The target is the AroM protein.

Target sequence: MTTAAPRPPRVAFVTIGQSPRTDVVPQMMADLGLPADVEEFGILDALSPAEIAALAPAAGEYRFASRLRDGTQAVMGKPVAEAMLARLMASLDDGRFDALVPLCTGTALPPMQTLVLEPQQVVDHLTVALAQGCKRLGIVLPLAAQMSGFHLIRPVPCELRVTHASPYTDTAESDTGRFAQAGAALRGCDLVVMHCMGYTEAMRAMVARHAGAPVLLSNRMVARLLGQVLAGAAA

Starting binder: MFESIQDAEDLEEVVRRLADRFGLNEKQILLLRAVLKSFLADVGFSDDEEEREKLKREVEEILRERGIDVDFDE

Every structure and binding outcome here is a prediction from a modeled interface, and none was measured.

## Round 1: positions 34 and 39

The binder received valine in place of Ala34 and tyrosine in place of Phe39. Ala34 had nestled against target Leu47, Glu51 and Leu55, and Phe39 against target Ala83, Met84 and Arg87. When introduced together, the edits were predicted to impair binding severely. No reliable bound arrangement emerged. Both side chains grew, so crowding was plausible, but neither edit could be blamed individually.

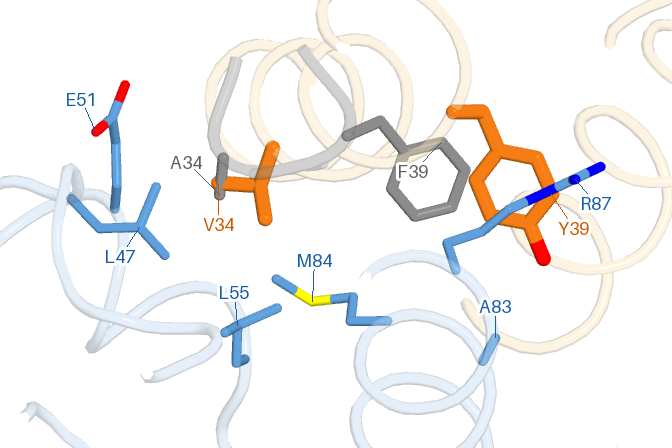
Valine at 34 and tyrosine at 39 near target Leu47, Glu51, Leu55, Ala83, Met84 and Arg87, with old side chains gray, new ones orange and target residues blue. In every panel, a dashed line is a polar contact in that particular model; only those that persist from model to model count as bonds in the text.

## Round 2: position 62

Valine went in place of binder Ile62, which lay against target Val80 and Ala83. In the computational screen, binding was predicted to stay about the same. The shorter valine only grazed those residues, suggesting some tolerance for looser packing here. The starting design remained the incumbent.

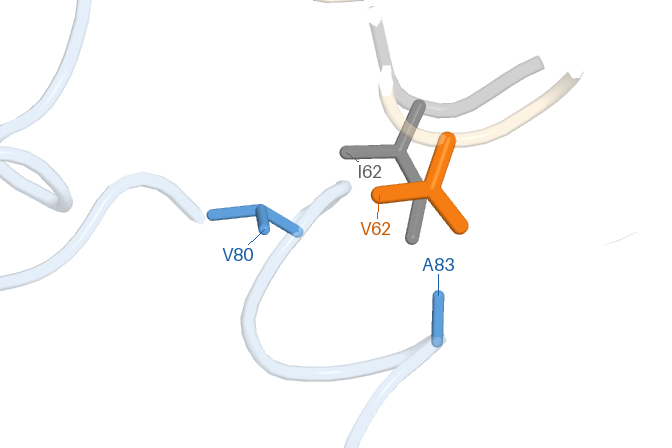
Valine in place of Ile62, beside target Val80 and Ala83.

## Round 3: position 30

This round put arginine in place of binder Leu30, which rested on target Ala50. With this edit, the modeled association seemed to deteriorate sharply. Arginine still reached Ala50, but the distant salt bridge between binder Glu58 and target Arg87 disappeared. A charged group may have been a poor match for this small nonpolar patch.

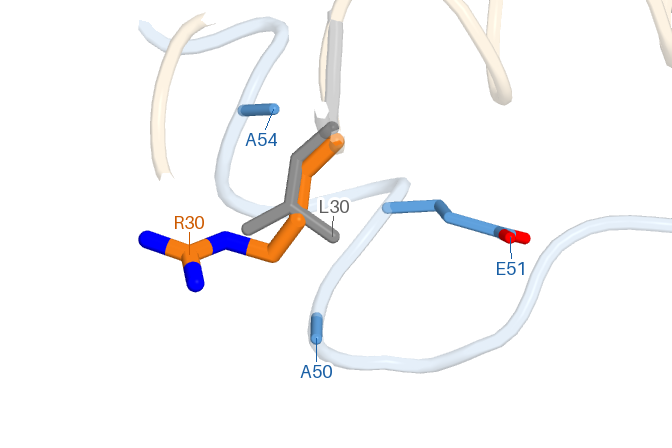
Arginine in place of Leu30, near target Ala50, Glu51 and Ala54.

## Round 4: positions 35 and 39

The binder took alanine in place of Val35 and glutamate in place of Phe39. Both original residues touched target Met84, and Phe39 also met Ala83 and Arg87. Versus the incumbent, the variant was predicted to bind far worse. The complex could not be modeled with confidence. Shrinking one hydrophobic side chain and charging the other probably deprived Met84 of nonpolar cover.

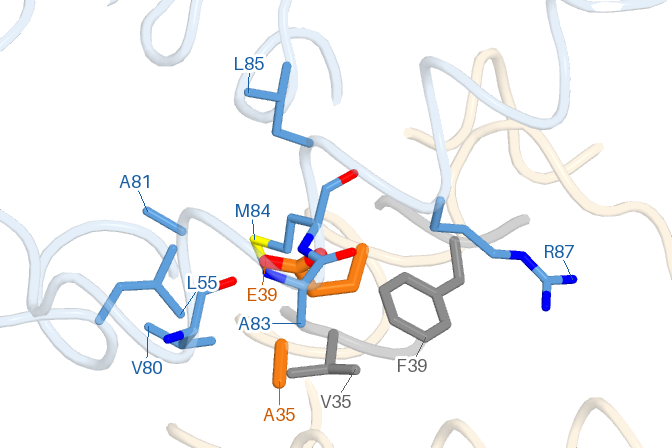
Alanine at 35 and glutamate at 39, overlaid on the earlier design's pose near target Ala83, Met84 and Arg87.

## Round 5: position 66

Asparagine went in place of binder Arg66, which hydrogen-bonded to the backbone of target Ala54, Leu55 and Ala56 and formed a salt bridge with Glu61. Predicted binding went down. Asparagine merely brushed target Glu61 and Val80, and binder Glu58 lost its salt bridge too. Short and neutral, asparagine apparently could not replace arginine's long reach and charged, hydrogen-donating tip.

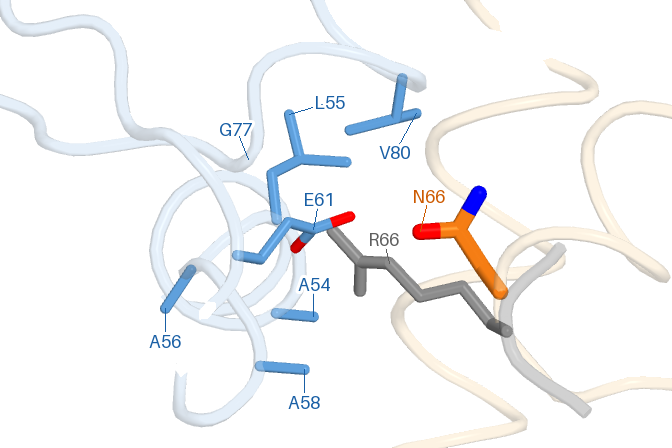
Asparagine in place of Arg66, near target Ala54, Leu55, Ala56, Glu61 and Val80.

## Round 6: position 30

The edit was glycine in place of Leu30, the binder residue resting on target Ala50. Once introduced, it was predicted to impair binding. Glycine left Ala50 uncovered and scarcely reached target Ala54, while binder Ala34 slipped off target Leu47. Along with round 3, this suggested a need for a nonpolar side chain, although glycine may also have loosened the helix.

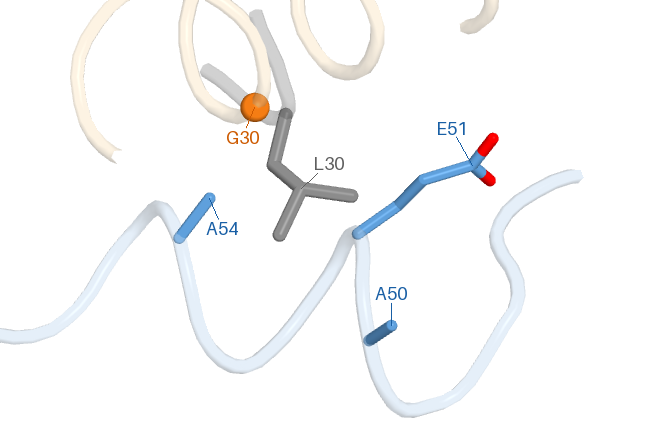
Glycine in place of Leu30, near target Ala50, Glu51 and Ala54.

## Round 7: positions 39 and 58

The binder received arginine in place of Phe39 and aspartate in place of Glu58. Phe39 covered target Ala83, Met84 and Arg87, and Glu58 paired with that same Arg87. The screen predicted much weaker binding. Aspartate kept the salt bridge, but the new arginine lost Ala83 and Met84 and brought its positive charge close to Arg87. Repulsion and lost packing were likely causes, though neither edit was tested alone.

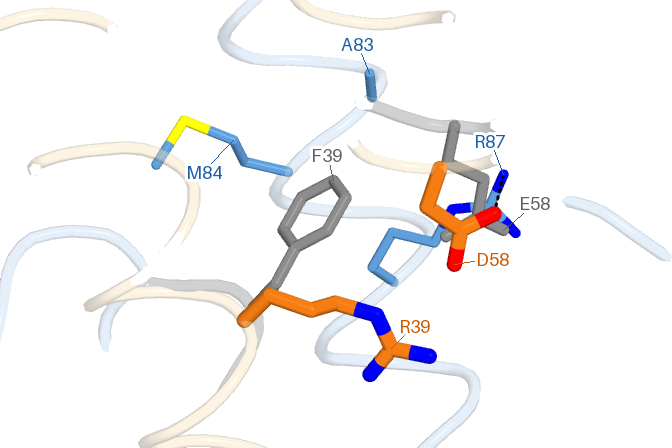
Arginine at 39 and aspartate at 58, beside target Ala83, Met84 and Arg87.

## Round 8: positions 42 and 51

Alanine went in place of binder Asp42, which only skimmed target Phe41 and Leu88, and isoleucine in place of binder Glu51, which had no lasting target contact. With these edits, the modeled association seemed to improve, and the variant became the incumbent.

Ala42 settled against target Arg87 and Leu88, and its backbone hydrogen-bonded to Ser91. Binder Leu55 also came to rest on Arg87, while Ile51 still made no consistent contact. Removing a carboxylate beside a hydrophobic surface may have allowed a closer fit, but an indirect contribution from Ile51 could not be excluded.

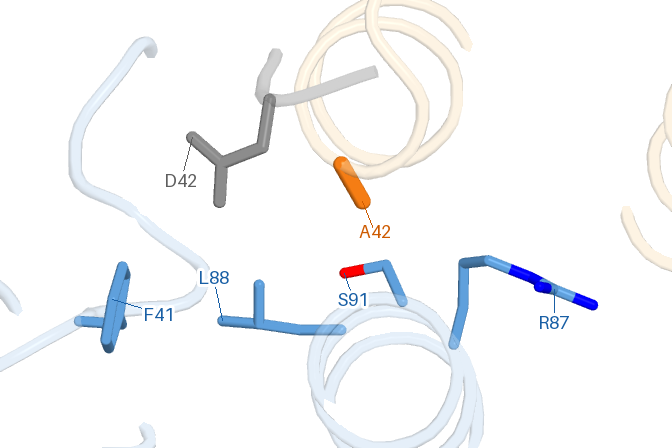
Alanine in place of Asp42, near target Phe41, Arg87, Leu88 and Ser91.

## Round 9: positions 65 and 66

The binder took arginine in place of Glu65 and glutamate in place of Arg66. Glu65 had grazed target Pro79, while Arg66 bonded to the backbone of target Leu55 and Ala56 and paired with Glu61. Against the incumbent, the variant was predicted to bind worse. Glu66 faced the like charge of Glu61, and Arg65 only brushed target Pro79 and Ala83. The positive charge apparently could not do the same job from one position away.

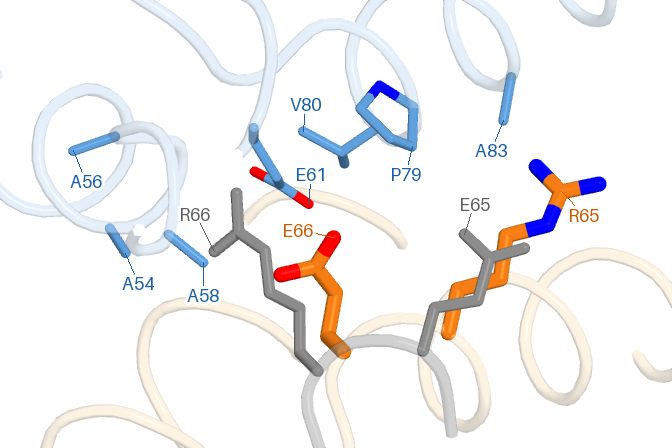
Arginine at 65 and glutamate at 66, near target Ala56, Glu61, Pro79 and Ala83.

## Round 10: positions 58 and 62

Alanine went in place of binder Glu58, the salt-bridge partner of target Arg87, and valine in place of binder Ile62, which touched target Val80 and Ala83. Computed binding fell steeply. Ala58 touched Arg87 but offered no charge, and Val62 retained only Val80. Because valine alone had been tolerated in the starting design, the missing salt bridge was the likelier cause, perhaps compounded by looser packing.

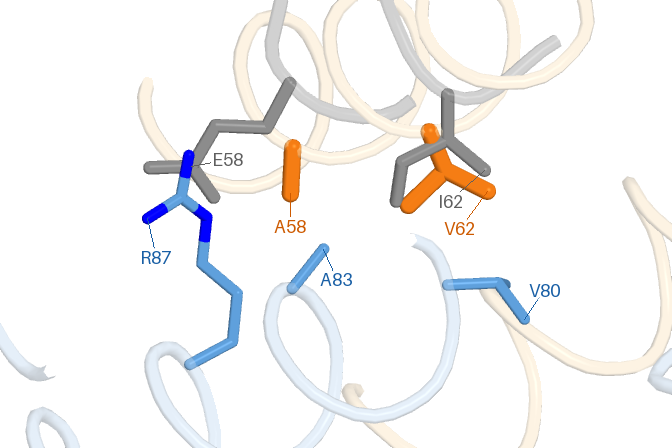
Alanine at 58 and valine at 62, beside target Val80, Ala83 and Arg87.

## Round 11: positions 39 and 55

The binder received tyrosine in place of Phe39 and phenylalanine in place of Leu55. Both old side chains leaned on target Arg87, and Phe39 also on Ala83 and Met84. Introduced together, the edits were predicted to impair binding. Tyr39 kept Met84 and Arg87 but lost Ala83, and Phe55 found no stable target contact. The bulkier side chains may have fitted poorly around Arg87, though their effects could not be separated.

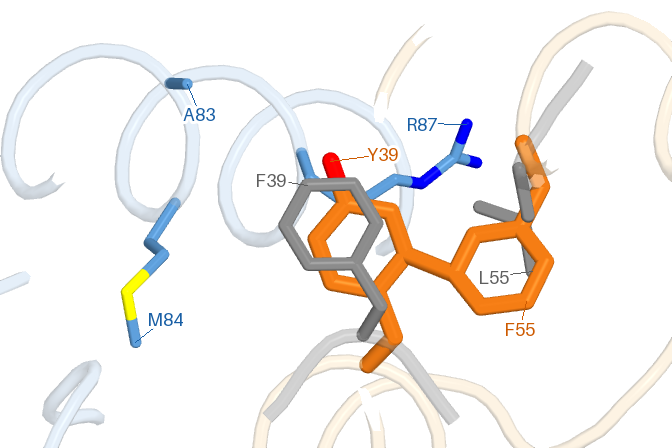
Tyrosine at 39 and phenylalanine at 55, near target Ala83, Met84 and Arg87.

## Round 12: position 27

Glutamine went in place of binder Lys27, which had only marginal contact with target Ala54. The screen predicted essentially unchanged binding, and the incumbent stayed. Glutamine was just as peripheral, so the charge here probably mattered little.

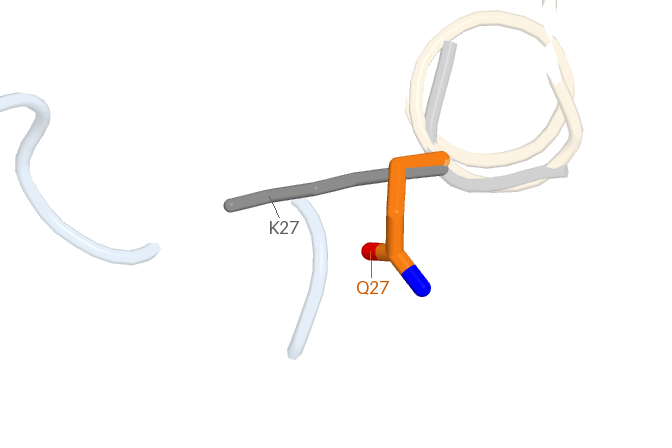
Glutamine in place of Lys27, with no target residue near enough to be drawn.

## Round 13: position 39

This round put methionine in place of binder Phe39, whose ring lay on target Ala83, Met84 and Arg87. With this edit, the modeled association seemed to strengthen, and Met39 was carried forward.

Methionine kept Met84 and Arg87 but lost Ala83, and binder Ala34 lost touch with target Leu47, so the contacts alone did not explain the gain. A flexible hydrophobic chain may have fitted more comfortably than a rigid ring, without the charge of glutamate or arginine.

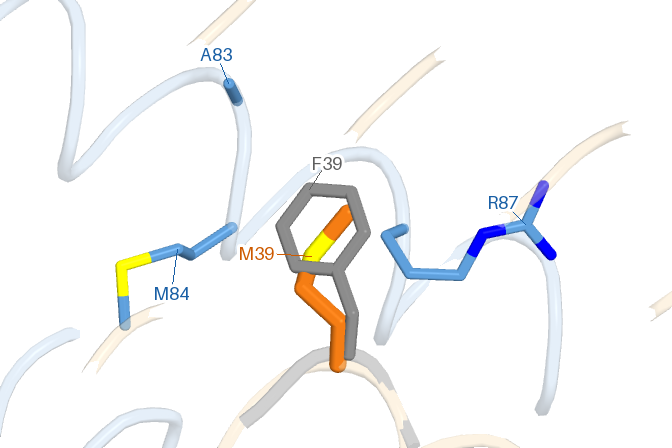
Methionine in place of Phe39, beside target Ala83, Met84 and Arg87.

## Round 14: positions 62 and 66

The binder took valine in place of Ile62 and aspartate in place of Arg66. Ile62 touched target Val80 and Ala83, while Arg66 held target Glu61 and the backbone of Leu55 and Ala56. Versus the incumbent, the variant was predicted to bind far worse. No dependable docked structure resulted. Rounds 2, 5 and 9 pointed toward aspartate, which could not donate arginine's hydrogen bonds and would be expected to repel Glu61.

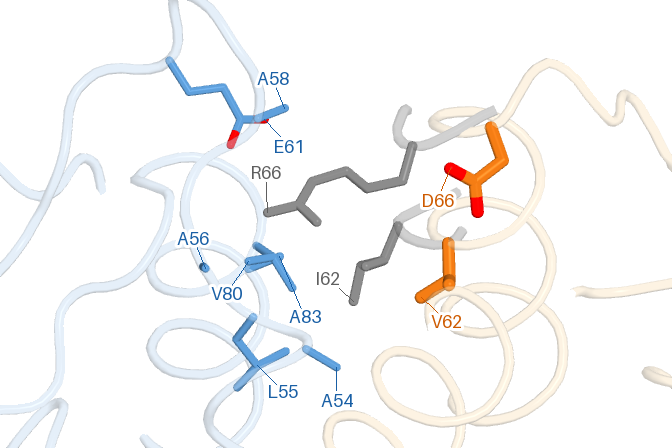
Valine at 62 and aspartate at 66, overlaid on the earlier design's pose near target Leu55, Ala56, Glu61, Val80 and Ala83.

## Round 15: position 43

Tyrosine went in place of binder Val43, which lightly touched target Arg87 and Ser91. Predicted binding dropped sharply. Tyrosine lay against Arg87 and the binder even gained contacts elsewhere, leaving the loss without a clear explanation. The large ring may have crowded the residues around Arg87.

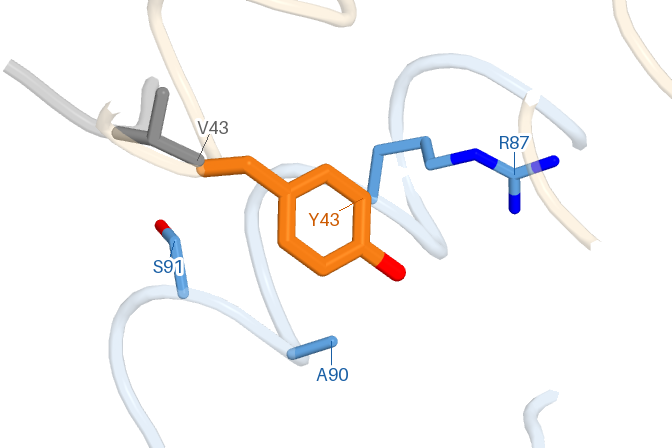
Tyrosine in place of Val43, near target Arg87, Ala90 and Ser91.

## Round 16: positions 54 and 55

The binder received glutamine in place of Lys54 and isoleucine in place of Leu55. Lys54 had hardly reached target Arg87, while Leu55 rested against it. When introduced together, the edits were predicted to improve binding, and both were kept.

Gln54 hydrogen-bonded to Arg87, Ile55 preserved the packing there, and binder Met39 now reached target Ala83. Trading a positive charge for a hydrogen-bond acceptor plausibly suited the arginine, but isoleucine may have shared the credit.

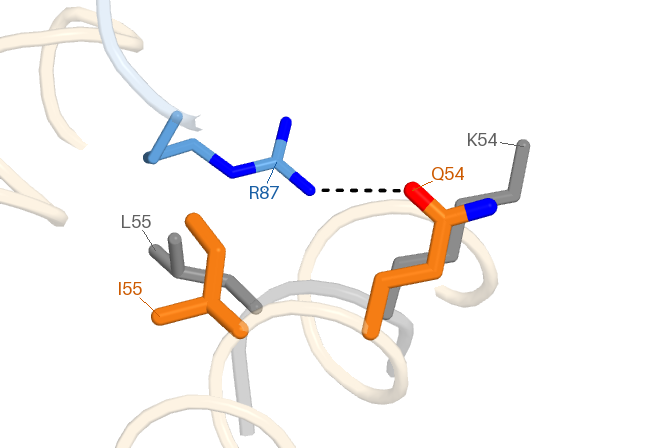
Glutamine at 54 and isoleucine at 55, beside target Arg87.

## The resulting design

The best design overall came from round 16 and carried Met39, Ala42, Ile51, Gln54 and Ile55. It was predicted to bind far better than the starting binder, with a confidently modeled interface.

Final binder: MFESIQDAEDLEEVVRRLADRFGLNEKQILLLRAVLKSMLAAVGFSDDEEIREQIKREVEEILRERGIDVDFDE

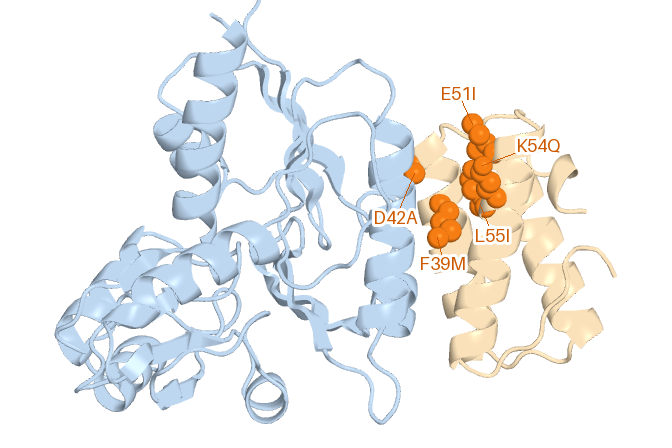
The whole final complex, with the target pale blue, the binder pale orange and the side chains that differ from the start as orange spheres.

## What the target wanted

The predictions favored nonpolar packing along the binder's second helix: leucine at 30 on target Ala50, flexible methionine at 39 on Ala83, Met84 and Arg87, and alanine at 42 by Leu88. Binder Ala34 on target Leu47 and Leu55, and binder Lys37 paired with target Glu51, also persisted, though neither was tested alone.

On the third helix, they favored arginine at 66 for target Glu61 and the nearby backbone, and isoleucine or valine at 62 by target Val80. Around target Arg87, the preferred set was an acid at binder position 58, a neutral hydrogen-bond acceptor at 54 and an aliphatic side chain at 55.

The modeled binding argued against arginine or glycine at 30, tyrosine at 43 and giving up Arg66. Less certainly, since these edits came in pairs, it disfavored charge or tyrosine at 39, more bulk at 34, phenylalanine at 55 and removing the acid at 58.